Designing a nanobody against the toxin RelE

How does a protein grip a surface where lysines and arginines mingle with hydrophobic side chains and small polar groups? This site on the addiction module toxin RelE, from unclassified Candidatus Omnitrophota, poses that problem. All structures and outcomes here are computed, and none is measured.

Target sequence: MYNLEISPSAFKYLEQLTKKHKNVADRIAYSLDRLRTEPLMGKKLMGELKGLRSLRVGDYRVIYCVVARKILIQVIKIGHRREIYT

Starting nanobody: EVQLVESGGGLVQPGGSLRLSCAASGRIFSNDVLAWFRQAPGQEREFVAGIEWYSPDGLYADSVRGRFTNSRDNSKNTLYLQMNSLRAEDTAVYYCAAIKDDDDDDDDDDLFKTYWGQGTLVTVSS

A model of the two together, with the target as the first chain:
């Protein structure tokens, strides 16, 4: 299993989301937990050599990278598609 | 689109300090993340530290928390990384990246667009 490091910004985003949209926050948290056994399930961003991936959860996206030598996943940013266009 | 130029890399002894700069050209929005990644030869690129541009909160990987500090100069569109208490395992090429919301109307799978600098080499060796 991979370990998760969640950035303070992403963690705060998820905490705020839990207060407003608990069901969505729970789906995101479940999907993050799945990354521990399926680290490559997110789509590659800008090619494999960059190391970033995007995990889709409904209208939300999670940017993360996989550090295989450390058995580590780093969650960088969580965002919402609708907020991007406003 | 944005162009990123890193500087400040060099050779330093263990326990030493360096300050990296990442100058951005182009527009940076309030929810954009400017971040530092690093990559040692033959290894995956890993997140080090970053900042949402207009947020007071910094983002840090656990391996660097307490040793590295983000800062920004909004007037120069520049992100800085102050690296203290450097260790041999910090040796890598350090890349600046911008993770921006996708401005296009395309309905592709990705909501974010990433831009990368060319990198600056940091070597920690006695």
């Amino acid at each position: 299993m991979y370990n998760l490091e969640i950035s303070p910004s992403a963690f705060k985003y998820l905490e705020q989301l839990t207060k407003k949209h608990k069901n969505v926050a729970d789906r995101i948290a479940y999907s993050l937990d799945r990354l521990r056994t399926e680290p490559l399930m997110g789509k590659k961003l800008m090619g494999e050599l960059k190391g970033l991936r995007s995990l889709r959860v409904g209208d939300y996206r999670v940017i993360y990278c996989v550090v295989a030598r450390k058995i580590l996943i780093q969650v960088i940013k969580i965002g919402h598609r609708r907020e991007i266009y406003t | 689109e944005v162009q990123l130029v890193e500087s400040g890399g060099g050779l330093v002894q263990p326990g030493g300090s360096l300050r990296l700069s990442c100058a951005a050209s182009g527009r940076i929005f309030s929810n954009d993340v400017l971040a530092w990644f690093r990559q040692a030869p033959g290894q995956e690129r890993e997140f080090v530290a970053g900042i949402e541009w207009y947020s007071p909160d910094g983002l840090y990987a656990d391996s660097v928390r307490g040793r590295f500090t983000n800062s920004r100069d909004n007037s120069k569109n520049t992100l800085y990384l102050q690296m203290n208490s450097l260790r041999a395992e910090d040796t890598a090429v350090y890349y600046c990246a911008a993770i921006k919301d996708d401005d296009d109307d395309d309905d592709d799978d990705d909501l974010f667009k990433t831009y990368w600098g060319q990198g600056t080499l940091v070597t920690v060796s006695s």

Numbering is sequential along each chain. Each trial makes substitutions in the incumbent, the best binder so far.

1. What does L59D do in CDR2? Predicted affinity rises sharply. Leu59 rests against target Ser7 and Pro8. Aspartate keeps those contacts and hydrogen-bonds to the backbone and side chain of target Ser9, suggesting that its carboxylate suits the start of this helix. Binder Glu44 also engages target Arg69. The substitution is kept.

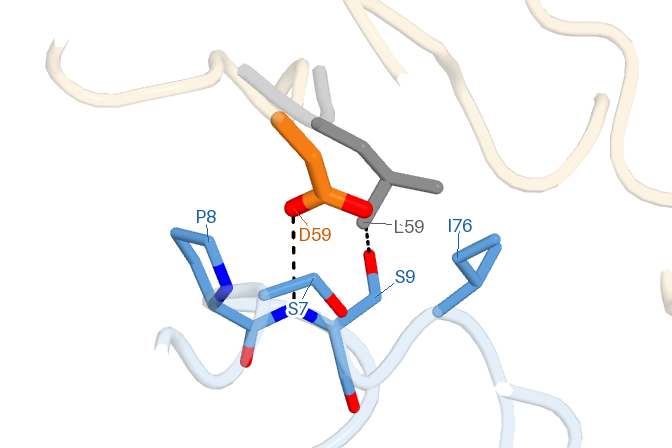
L59D beside target Ser7, Pro8 and Ser9, with the old side chain gray, the new one orange and target residues blue. Only one of the repeated predictions is pictured each time, with dashes for its possible hydrogen bonds; the description keeps to bonds found in a majority of the models.

2. What follows from N31Y/I99M/D105W/F112V, in CDR1 and CDR3? The predicted effect is strongly negative. In the incumbent, the Asn31 backbone bonds to target Lys77, and Phe112 lies against target Arg61, Ile63, Lys77 and Gly79. Shrinking that ring may be costly, but the variant cannot be placed reliably, so contacts cannot identify the cause.

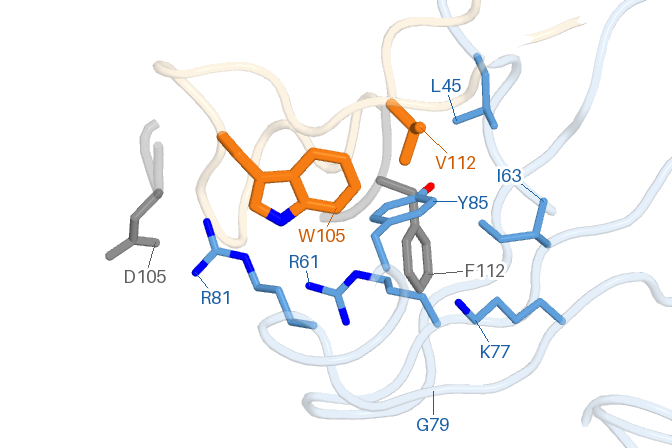
F112V and D105W, with target Arg61, Ile63, Lys77 and Arg81.

3. How does V33Y/S55N fare? Computed binding goes up, and both substitutions are carried forward. In CDR1, Val33 touches target Lys77, whereas the larger tyrosine also reaches Ile76. In CDR2, Asn55 adds a hydrogen bond to target Ser9. Either the wider packing or the new bond could be responsible.

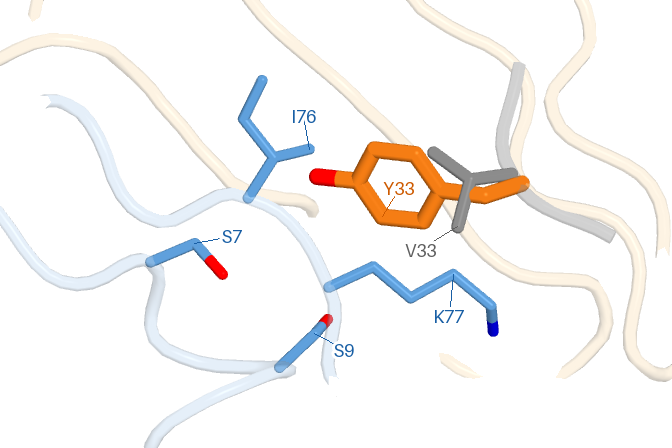
V33Y with target Ile76 and Lys77.

4. What about Y54F/D106E/L111D/T114V? The set is computed to be favorable and joins the incumbent. In CDR3, Leu111 lies against target Arg61, His80 and Arg81; Asp111 instead forms a salt bridge with target Lys43, bonds to Ser54 and touches Leu45. Binder Val114 settles against target Leu52, and binder Asp101 pairs with target Arg61. Binder positions 54 and 106 make no lasting contact. No single substitution can be credited.

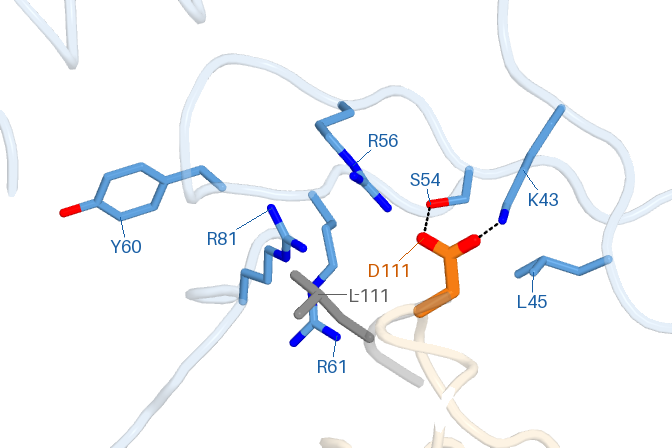
L111D with target Lys43, Leu45, Ser54 and Arg61.

5. What happens when D59L restores the original leucine? Predicted affinity falls steeply. Contact with target Ser7 and Pro8 survives, but leucine's side chain cannot hydrogen-bond to Ser9. This lone reversal supports the inference that those bonds matter greatly, and Asp59 stays.

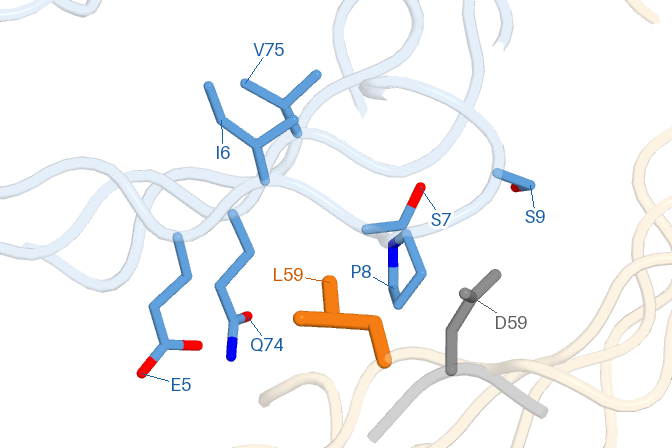
D59L with target Ser7, Pro8 and Ser9.

6. Where does Y33W/D102Y lead? Computed binding goes down. Trp33 keeps tyrosine's contact with target Ile76 but loses Lys77, as does the backbone of binder Asn31. Position 102 in CDR3, previously free, only grazes target Glu83. Disruption around Lys77 is a plausible cause, although the substitutions are not separated.

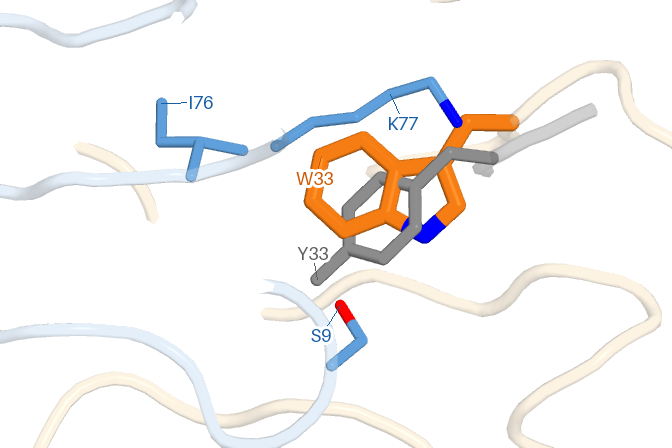
Y33W with target Ser9, Ile76 and Lys77.

7. What is the effect of E52D/D59L in CDR2? The pair is computed to be highly unfavorable. Shortening binder Glu52 removes a faint contact with target Lys77, while Leu59 again gives up the bonds to target Ser9. Given trial 5, D59L could explain the drop by itself.

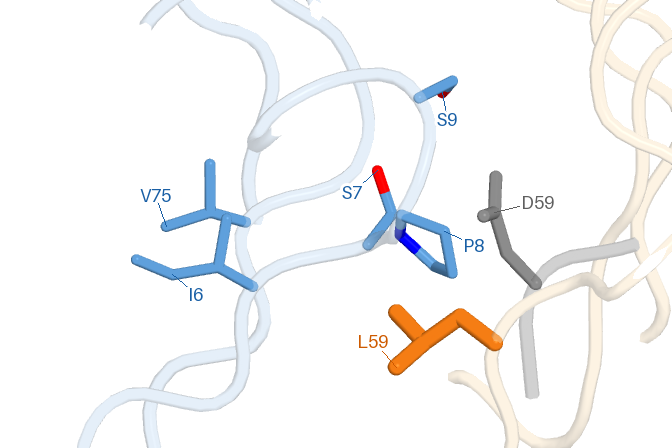
D59L with target Ile6, Ser7, Pro8 and Ser9.

8. How does N55H/F112W compare? Predicted affinity is about the same, so the incumbent stays. Binder Asn55 has no stable contact by this stage, and histidine finds none. Trp112 retains phenylalanine's partners and adds target Leu45, Ile78 and Gly79. Touching more surface evidently need not improve the prediction.

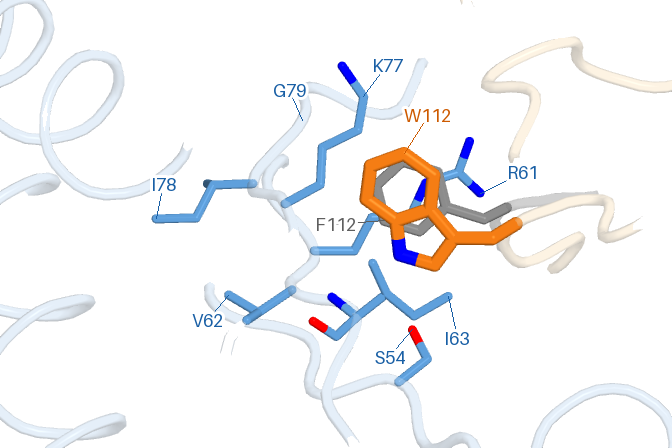
F112W with target Arg61, Ile63, Lys77 and Ile78.

9. What comes of N55R/D111E? The predicted effect is neutral, and neither is kept. Arg55 brings its positive charge near target Lys12. Glu111 preserves contact with target Leu45 and Ser54 but moves the salt bridge from Lys43 to Arg61. These changes may each be minor, or they may cancel.

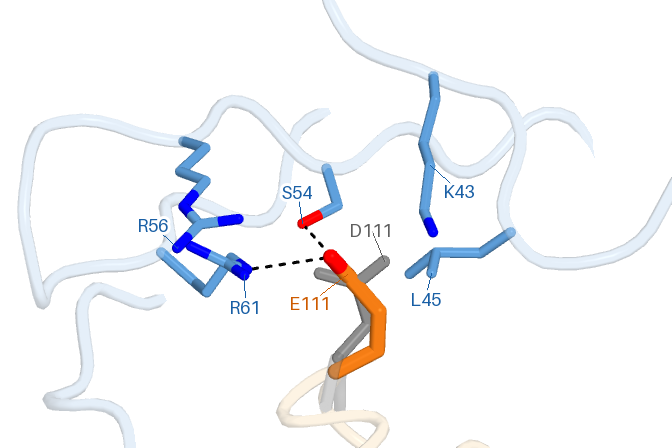
D111E with target Lys43, Ser54 and Arg61.

10. How does the binder respond to Y33M/D59H/D110E/V114Y? Computed binding goes far down. Met33 loses target Lys77, and His59 touches target Ser9 without hydrogen-bonding. Glu110 gives up aspartate's salt bridges to target Arg56 and Arg81. Tyr114 spreads beyond target Leu52 onto Leu45, Met46 and Ile63, apparently without compensating. The missing Ser9 bonds are a likely contributor.

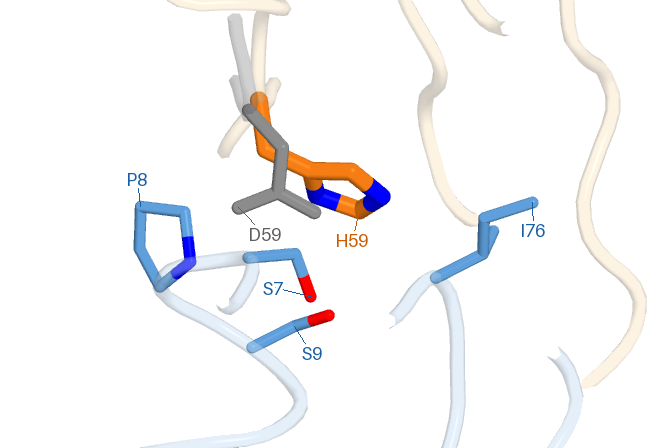
D59H with target Ser7, Pro8 and Ser9.

11. What does Y33R do alone? Predicted affinity falls. Arg33 still touches target Lys77 and bonds to Ser9 and the Ile76 backbone, but the ring's packing against Ile76 disappears. New hydrogen bonds seem a poor exchange for that packing, and a positive charge beside lysine may add a penalty.

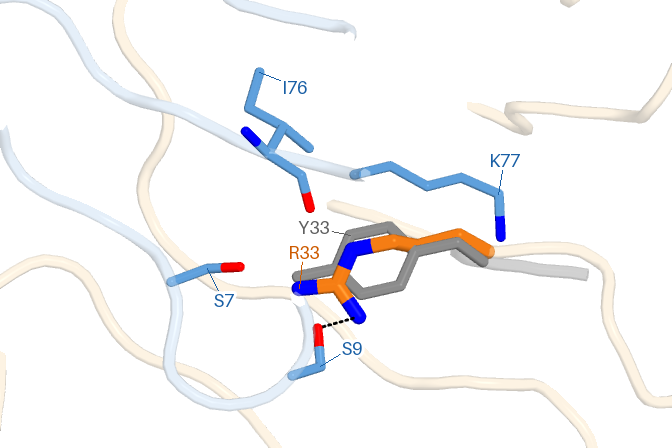
Y33R with target Ser9, Ile76 and Lys77.

12. And D59L/F112Q? The predicted effect is heavily negative. Leu59 retains only target Ser7. Gln112 leaves phenylalanine's place against target Arg61, Ile63 and Lys77 and touches Leu45 instead. Because D59L alone causes a large predicted loss, the cost of removing the ring remains uncertain.

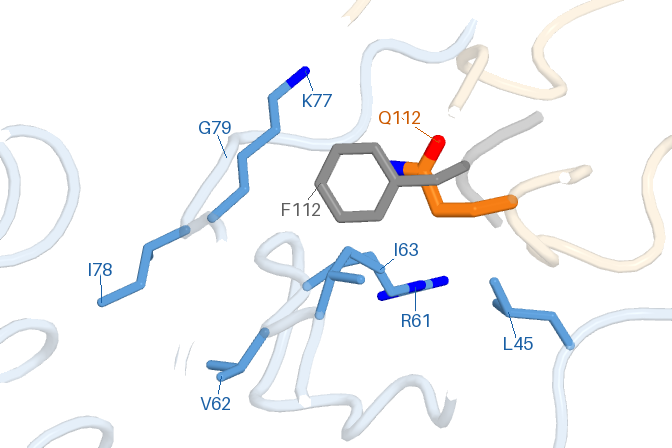
F112Q with target Leu45, Arg61, Ile63 and Lys77.

13. What if V114T returns threonine to CDR3? Computed binding holds roughly steady, and valine stays. These similarly shaped side chains both rest on target Leu52. This suggests that T114V contributes little to the gain in trial 4.

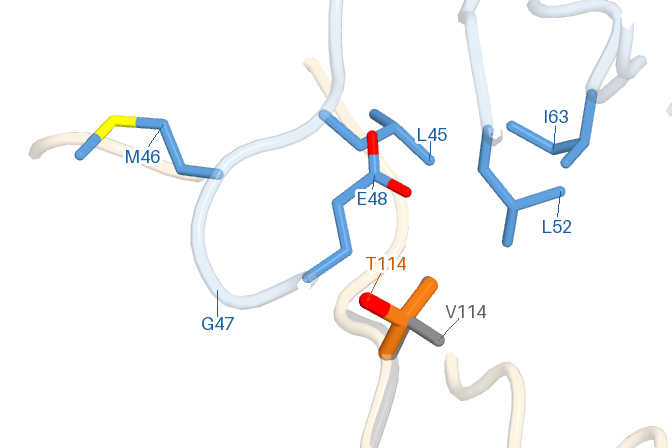
V114T with target Leu45, Leu52 and Ile63.

14. What does D110Y bring to CDR3? Predicted affinity hardly moves, and aspartate is retained. Tyrosine gives up the salt bridges to target Arg56 and Arg81, but keeps the backbone bond to Arg61 and lies against Arg61, His80 and Arg81. Packing may stand in for charge pairing here.

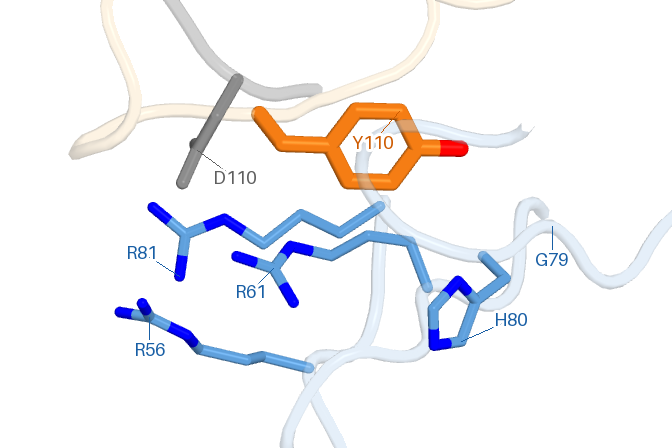
D110Y with target Arg56, Arg61, His80 and Arg81.

15. What happens when D111G removes a side chain? The substitution is computed to be about neutral and is not adopted. Contacts with target Lys43, Leu45 and Ser54 vanish, and glycine only brushes Arg61. The contacts do not explain this tolerance, which cautions against crediting the Asp111 salt bridge for trial 4.

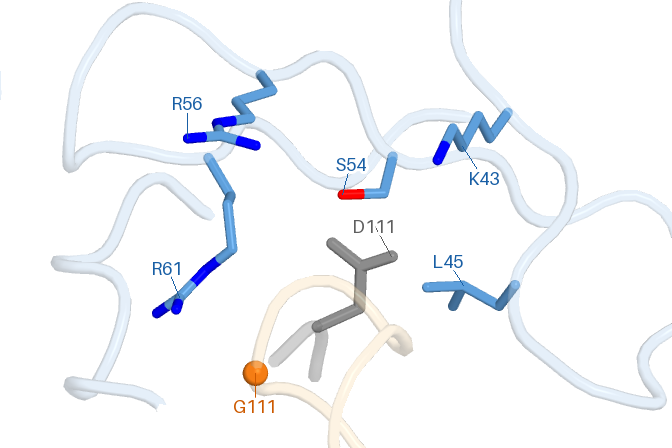
D111G with target Lys43, Leu45 and Ser54.

16. How does E52R/I99L/D109V/D110A turn out? The predicted effect is negative. Ala110 loses the salt bridges to target Arg56 and Arg81, and Leu99 loosens contact with target Ile63. Arg52 finds no stable partner, while position 109 still only skims target Lys43. Removing three acids and adding arginine may suit this basic surface poorly, but the causes are not separated.

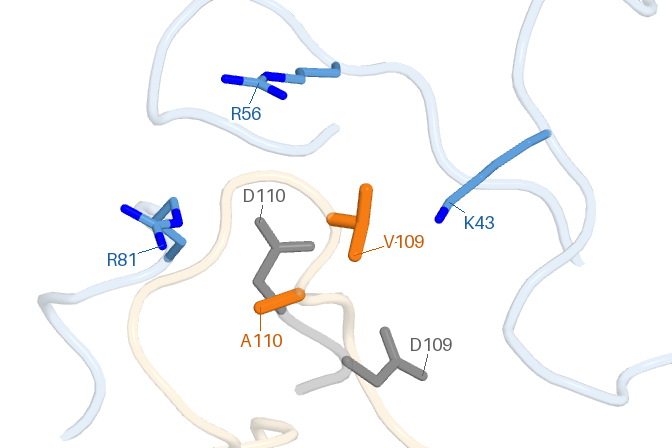
D110A and D109V with target Lys43, Arg56 and Arg81.

The best design is the incumbent from trial 4, carrying V33Y/Y54F/S55N/L59D/D106E/L111D/T114V. Its interface is modelled confidently, and its predicted binding is far better than that of the starting nanobody.

Final sequence: EVQLVESGGGLVQPGGSLRLSCAASGRIFSNDYLAWFRQAPGQEREFVAGIEWFNPDGDYADSVRGRFTNSRDNSKNTLYLQMNSLRAEDTAVYYCAAIKDDDDDEDDDDDFKVYWGQGTLVTVSS

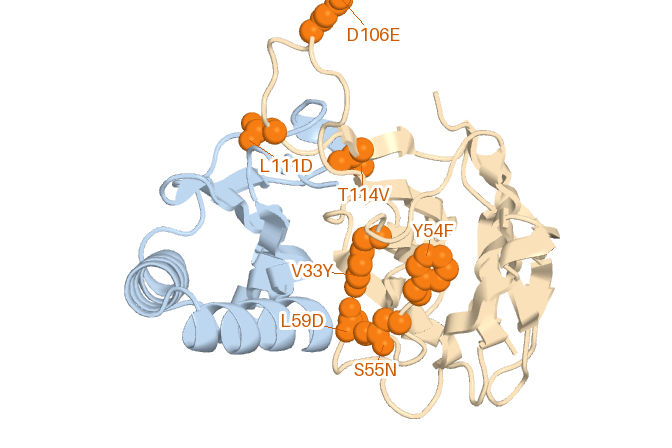
The final complex, with the target pale blue, the binder pale orange and side chains that differ from the start as orange spheres.

What, then, does this target want? Above all, the predictions favor aspartate at binder position 59, hydrogen-bonded to target Ser9. They also favor tyrosine at 33, spanning target Ile76 and Lys77. An aromatic ring at 112 fits against target Arg61, Ile63 and Lys77, although no trial isolates its contribution. The framework supplies further, untested contacts: Phe37, Phe47 and Trp116 cover target Leu52 and Ile76, while Glu46 pairs with target Arg69 and Lys70.

An acidic CDR3 appears to suit the basic surface, yet individual salt bridges from binder positions 101, 110 and 111 seem dispensable, and either valine or threonine serves at 114. The predictions argue against leucine at 59 and arginine at 33 and, less certainly, against replacing the ring at 112 with a small or polar side chain or removing several acids at once.